The target is a DUF86 domain-containing protein from unclassified Candidatus Micrarchaeota.

Target sequence: MKLDSPLFRLKHILERIEMIDLFMDCVSKKEFMENREKQEAVLRCFEIIGEAVNQLSKEFTKKHARVDWSNSVGLRIRAAHLYYSIDWNIVWDSYKNALPQFKQQIEKIIAEEENKT

Starting minibinder sequence: SKERLLEAIAEAIREKFADEPELAEELIKHFRGLGAKGKSSSEILAILRKVTPDLYDEVMRALEAESQ

The predicted pose of the binder on its target:
Amino acid sequence: MKLDSPLFRLKHILERIEMIDLFMDCVSKKEFMENREKQEAVLRCFEIIGEAVNQLSKEFTKKHARVDWSNSVGLRIRAAHLYYSIDWNIVWDSYKNALPQFKQQIEKIIAEEENKT
Amino acid sequence: SKERLLEAIAEAIREKFADEPELAEELIKHFRGLGAKGKSSSEILAILRKVTPDLYDEVMRALEAESQ
């Protein structure tokens, strides 16, 4: 049974972030650029993250406005992929330079929401 | 055994990610790679628990049932 709560959705997002980190552990940019299966798995994770962020209520995103939800890594990749061929350099850059901060923000919100039992 | 652990992990991944076969395959490949690199069963379980705690619980239940 799935609850469609913000906390459940954030945990789902975090799971996909952890999967990206696992897939890319000890992976160089050259290795990523040469591995279509890994590229597609990582892209799918980012797309799922973006879909989940897009489904967060305006009430919830306003409550946590310190996160720039509309420019989050998942939504940027989802929008770029919708109408354009994907640039795998952008996916790599998102993993290296944006995802770590986003992960920390998600972890902090989950901790805050769990403490409000 | 480590081989049985990896089989149980693969089975749980296929079940959880049945609708996402590309993700399932990459995840299974990663865990099998950990085994091939000599990671212990306890190290593999720790990684599974960190990434997908619900799969960790499922695998542990499956292995406990087999030890009867």
């Amino acid at each position: 049974m799935k609850l469609d709560s913000p906390l459940f959705r954030l945990k789902h997002i975090l799971e996909r972030i952890e999967m990206i980190d696992l897939f890319m552990d000890c992976v160089s940019k050259k290795e990523f650029m040469e591995n279509r299966e890994k590229q597609e798995a990582v892209l799918r994770c980012f797309e799922i993250i973006g879909e989940a962020v897009n489904q967060l209520s305006k009430e919830f995103t306003k409550k946590h406005a310190r996160v720039d939800w509309s420019n989050s890594v998942g939504l940027r990749i989802r929008a770029a992929h919708l109408y354009y061929s994907i640039d795998w350099n952008i996916v790599w850059d998102s993993y290296k330079n944006a995802l770590p901060q986003f992960k920390q923000q998600i972890e902090k919100i989950i901790a805050e929401e769990e403490n409000k039992t | 055994s480590k081989e049985r652990l990896l089989e149980a992990i693969a089975e749980a991944i296929r079940e959880k990610f049945a609708d996402e076969p590309e993700l399932a395959e990459e995840l299974i490949k990663h865990f099998r790679g950990l085994g091939a690199k000599g990671k212990s069963s306890s190290e593999i379980l720790a990684i599974l628990r960190k990434v997908t705690p619900d799969l960790y619980d499922e695998v542990m239940r499956a292995l406990e049932a087999e030890s009867q």

All structures and effects on binding described here are computed, not measured.

In trial 1, the binder is changed by Lys16Arg, with no net effect on predicted binding. Either side chain forms a salt bridge from helix 1 to target Glu15, so the retained positive charge probably does the same job. Binder Glu20 also gains a salt bridge to target Arg16, without evident benefit. The starting design remains the incumbent, the best design so far, on which the next mutation is made.

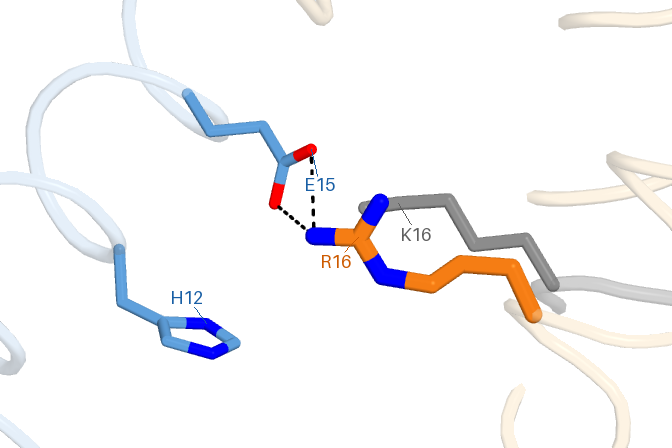
Binder Lys16Arg, with the old side chain in gray, the new one in orange and target His12 and Glu15 in blue. Only one of the repeated predictions is pictured each time, with dashes for its possible hydrogen bonds; the text goes by what most predictions agree on, which may be fewer bonds.

Following Glu26Met in trial 2, the binder is predicted to bind more strongly. The helix 2 glutamate lies against target Phe23, Lys38 and Ala41, pairing with Lys38 but sitting near the similarly charged Glu37. Methionine gives up the salt bridge and fits against all of these residues. Relief of repulsion and better nonpolar packing plausibly outweigh that loss. Met26 is carried forward.

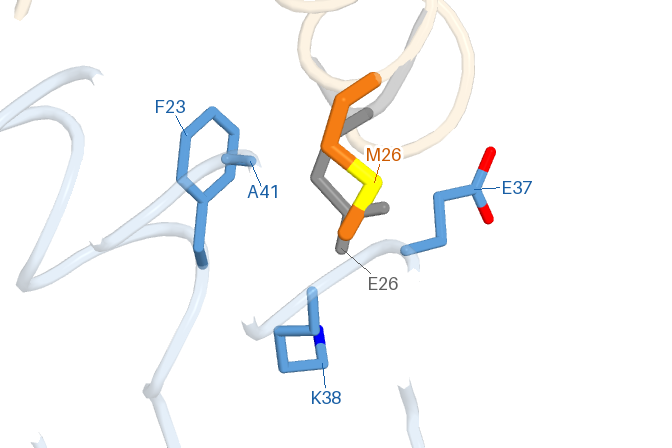
Binder Glu26Met beside target Phe23, Glu37, Lys38 and Ala41.

In trial 3, Lys50Arg keeps computed affinity at about the incumbent's level. The lysine, in helix 3, only grazes target Glu18, whereas arginine forms a salt bridge with it. Surface ion pairs compete with water and often yield little, which may apply here. Lys50 stays.

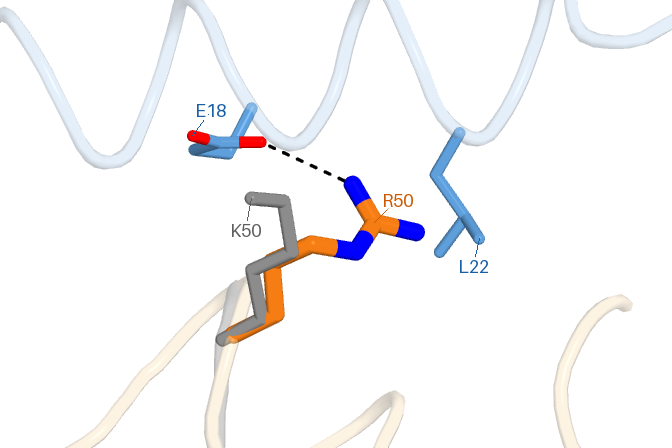
Binder Lys50Arg with target Glu18 and Leu22.

The Phe17Leu variant of trial 4 performs on par with the incumbent in predicted binding. The helix 1 phenylalanine rests on target Arg16 and Met19, which the smaller leucine scarcely reaches. Binder Leu27 meanwhile takes over from Leu23 in contacting target Met19, so local repacking may absorb the change. Phe17 is retained.

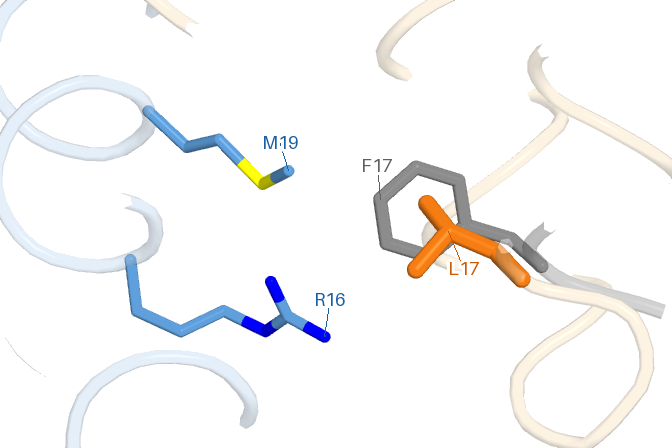
Binder Phe17Leu with target Arg16 and Met19.

Trial 5 introduces Lys29Ile, and the binder is now expected to bind less readily. The lysine extends from helix 2 to form a salt bridge with target Glu37, while isoleucine finds no lasting contact. This acidic part of the target appears to reward a long, positively charged partner. The mutation is discarded.

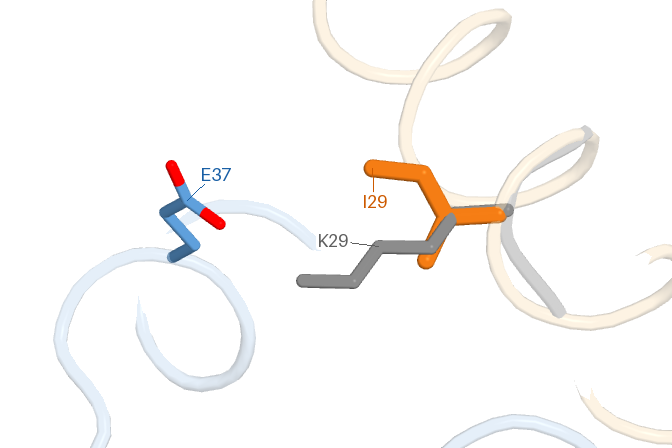
Binder Lys29Ile with target Glu37.

Trial 6 combines Lys50Leu and Thr52Ser, which together make no appreciable difference to modelled complex formation. Leucine lies more fully against target Glu18 than lysine does. In the loop after helix 3, serine keeps threonine's contact with target Glu15 and adds a hydrogen bond. The mutations may each be neutral or may offset one another, and the pair is not adopted.

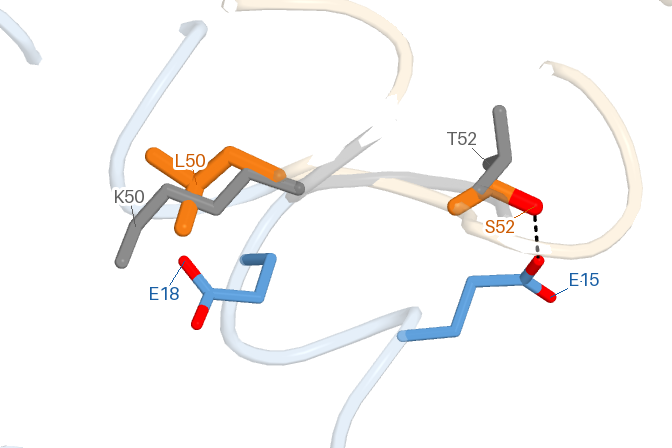
Binder Lys50Leu and Thr52Ser with target Glu15 and Glu18.

In trial 7, the binder is changed by His30Thr, and a large enhancement of predicted binding follows. The helix 2 histidine contacts target Leu22, whereas threonine meets both Leu22 and Phe23. Binder Ile47 also comes to rest on target Leu22. A compact side chain bearing a methyl group may suit this hydrophobic patch better than a polar ring does. Thr30 joins Met26 in the incumbent.

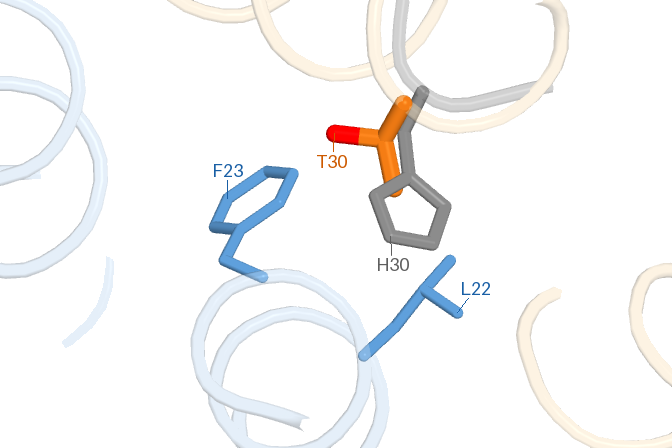
Binder His30Thr beside target Leu22 and Phe23.

Following Lys50Arg on this new background in trial 8, the binder is predicted to bind about as strongly as before. The lysine now lies against target Glu18, near the positive charge of target Lys103. Arginine adds a salt bridge to Glu18, but the like-charge pairing persists and binder Val51 loses contact with target Leu22. These changes may cancel, and the incumbent stands.

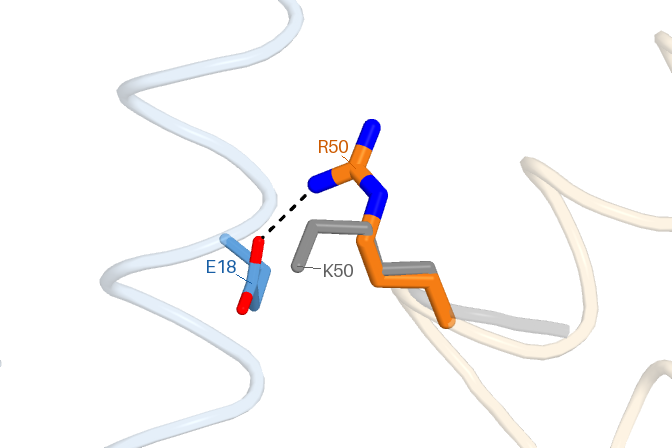
Binder Lys50Arg with target Glu18.

In trial 9, Glu20Gly lowers computed affinity relative to the incumbent. From the loop between helices 1 and 2, the glutamate leans on target Arg44 and forms a salt bridge with it. Glycine makes no persistent contact. The missing charge pair is the likely cause, perhaps along with a more flexible loop, and Glu20 is kept.

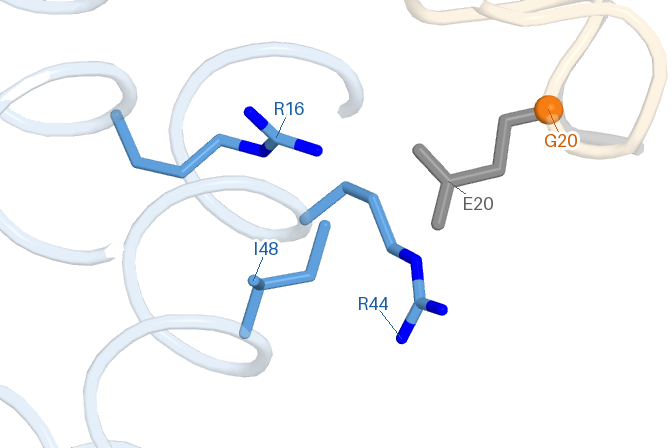
Binder Glu20Gly with target Arg16, Arg44 and Ile48.

The variant carrying Lys50Asn and Thr52Asp in trial 10 performs worse than the incumbent in predicted binding. Asparagine trades packing against target Glu18 for a hydrogen bond. Aspartate replaces threonine's contact with target Glu15 by a nearby negative charge, and binder Lys16 loses its salt bridge to that glutamate. Repulsion is a plausible explanation, although neither mutation is tested alone. Both are dropped.

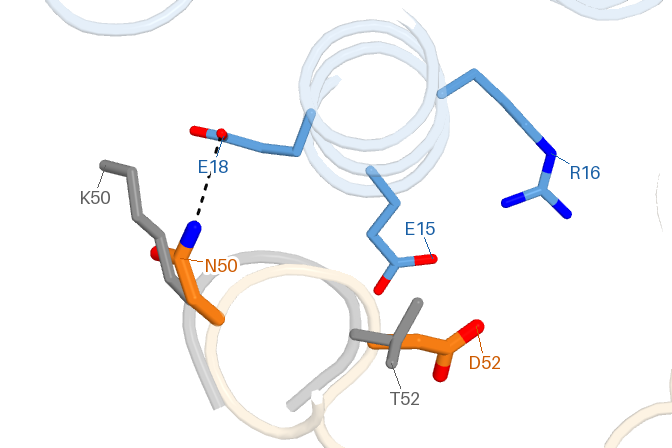
Binder Lys50Asn and Thr52Asp with target Glu15, Arg16 and Glu18.

Trial 11 introduces Lys50Met, and the binder is expected to engage the target less readily. Methionine removes the positive charge near target Lys103 but only brushes target Glu18, against which lysine packs. Weakening the Glu18 contact may cost more than relieving the repulsion returns. The incumbent is unchanged.

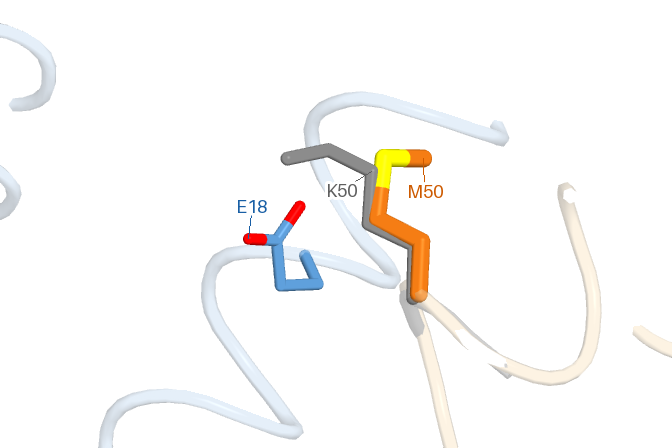
Binder Lys50Met with target Glu18.

Trial 12 tests Ser42Glu, which leaves modelled complex formation much the same. Neither side chain at this helix 3 position holds a contact with the target, so the added charge probably lies too far from the interface to matter. Ser42 remains.

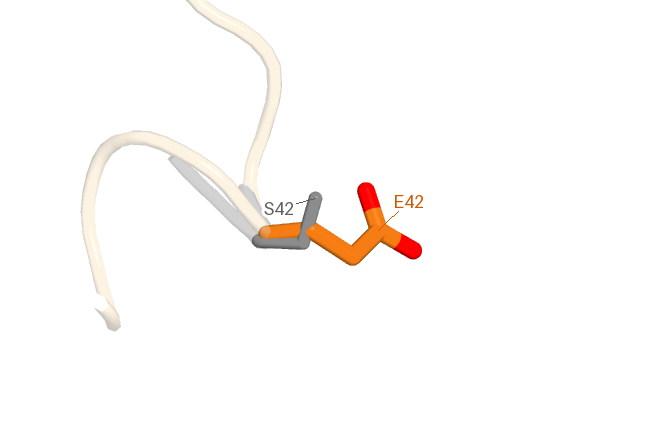
Binder Ser42Glu, with no target residue near enough to be drawn.

In trial 13, the binder is changed by Lys50Gln, and no net effect on binding is predicted. Glutamine preserves the packing against target Glu18, adds a hydrogen bond to it and removes the like charge near target Lys103. Taken with the arginine and methionine results, this suggests that keeping contact with Glu18 matters more on this background than carrying a charge. The mutation is not adopted.

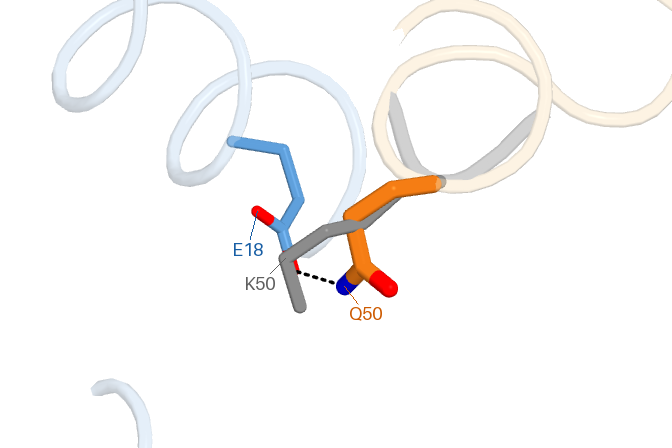
Binder Lys50Gln with target Glu18.

Following Val51Tyr in trial 14, the binder is predicted to bind far more weakly. The helix 3 valine nestles among target Glu18, Met19 and Leu22, whereas tyrosine contacts target Asp21 and Leu22. Binder Ile47 also parts from target Leu22, and binder Lys50 from target Glu18. The ring seems too large for the site and may push its neighbors away. Val51 is retained.

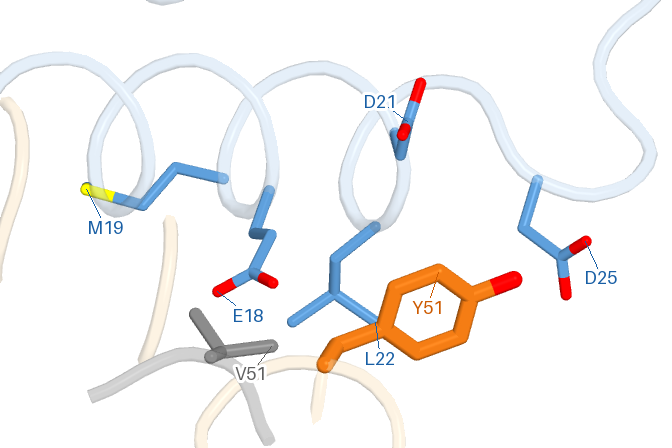
Binder Val51Tyr with target Glu18, Met19, Asp21, Leu22 and Asp25.

In trial 15, Leu23Val and Thr52Ser together raise computed affinity above the incumbent's. The helix 2 leucine touches target Met19, Phe23, Ala41 and Cys45, while valine rests on target Arg44 instead. Ser52 again adds a hydrogen bond to target Glu15. Elsewhere, binder Glu20 gains a salt bridge to target Arg16, and binder Ile47 leaves target Leu22. The new polar contacts may outweigh the lost packing, but neither mutation can be credited alone. Both are carried forward.

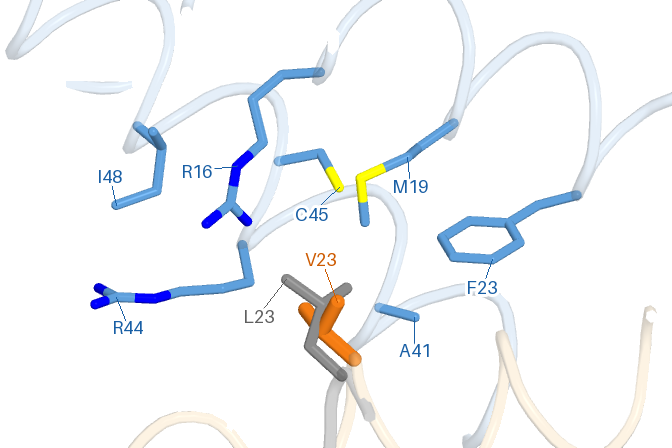
Binder Leu23Val with target residues including Met19, Phe23, Ala41, Arg44 and Cys45.

The Val51Gly variant of trial 16 performs far worse than the incumbent in predicted binding. Valine's packing against target Glu18, Met19 and Leu22 gives way to glancing contact with target Glu15 and Glu18, and binder Glu20 loses its salt bridge to target Arg44. Glycine probably leaves a gap and may loosen the helix. Alongside the tyrosine result, this points to a site with a narrow tolerance for size. The incumbent stands.

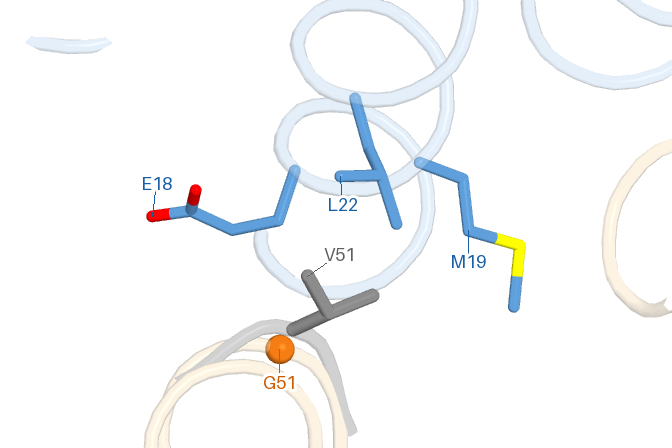
Binder Val51Gly with target Glu18, Met19 and Leu22.

Trial 17 introduces Leu27Ile, and the binder is now expected to bind much less readily. Isoleucine keeps leucine's contact with target Phe23 and adds target Met19, so its own contacts do not explain the drop. Binder Glu20, however, exchanges its salt bridge with target Arg44 for contact with target Ile48. Branching nearer the backbone may shift the seating of helix 2 and the preceding loop. Leu27 stays.

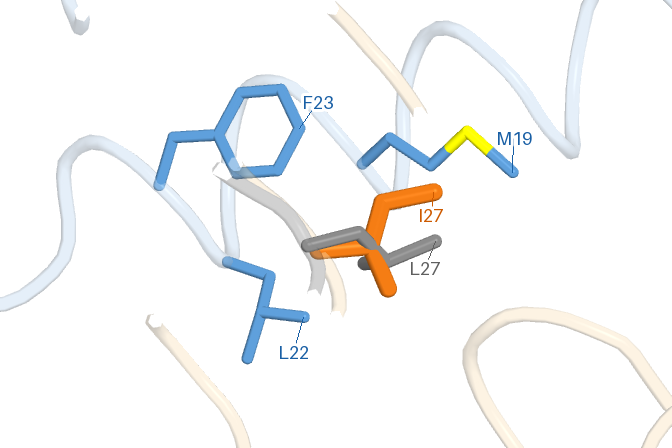
Binder Leu27Ile with target Met19, Leu22 and Phe23.

Trial 18 combines Phe17Ile and Met26Arg, and the consequence for modelled complex formation is a loss. Isoleucine gives up phenylalanine's contact with target Met19 and only skims target Arg16. Arginine forms a salt bridge with target Glu37 but brings a positive charge near target Lys38, against which methionine packs. The salt bridges from binder Lys16 to target Glu15 and from binder Glu20 to target Arg44 also disappear. Either mutation could be responsible, and neither is kept.

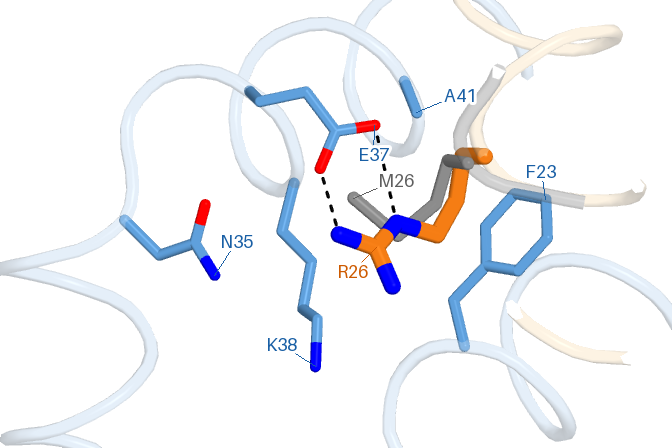
Binder Met26Arg with target Phe23, Asn35, Glu37, Lys38 and Ala41.

The best design overall carries Leu23Val, Glu26Met, His30Thr and Thr52Ser. It is predicted to bind far better than the starting design, and its interface is modelled with confidence.

Final binder sequence: SKERLLEAIAEAIREKFADEPEVAEMLIKTFRGLGAKGKSSSEILAILRKVSPDLYDEVMRALEAESQ

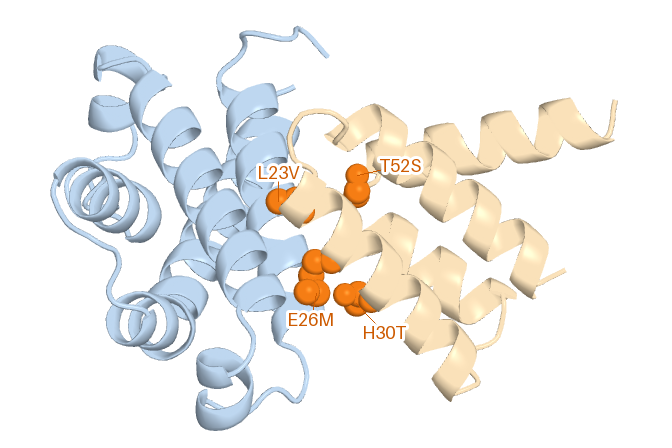
The final complex, with the target in pale blue, the binder in pale orange and the side chains that differ from the start as orange spheres.

The predictions favor a binder that covers the target's hydrophobic Met19, Leu22 and Phe23 with closely fitting, uncharged side chains. On the binder, these include a compact threonine at position 30, leucine rather than isoleucine at 27, and valine at 51, with Phe17 and Phe31 alongside. At binder position 26, neutral methionine appears to suit a site bordered by the opposite charges of target Glu37 and Lys38. Binder Val23 and the hydrogen-bonding Ser52 are favored as a pair.

Around this patch, the predictions favor complementary charges: binder Glu20 facing target Arg44 and Arg16, binder Lys29 facing target Glu37, and either lysine or arginine at binder position 16 facing target Glu15. Binder position 50 accepts long polar side chains that stay against target Glu18, though an added salt bridge there brings no predicted gain. The binder changes to avoid are a bulky ring or glycine at 51, isoleucine at 27, methionine at 50, removal of the salt bridges at 20 or 29, and probably a negative charge at 52.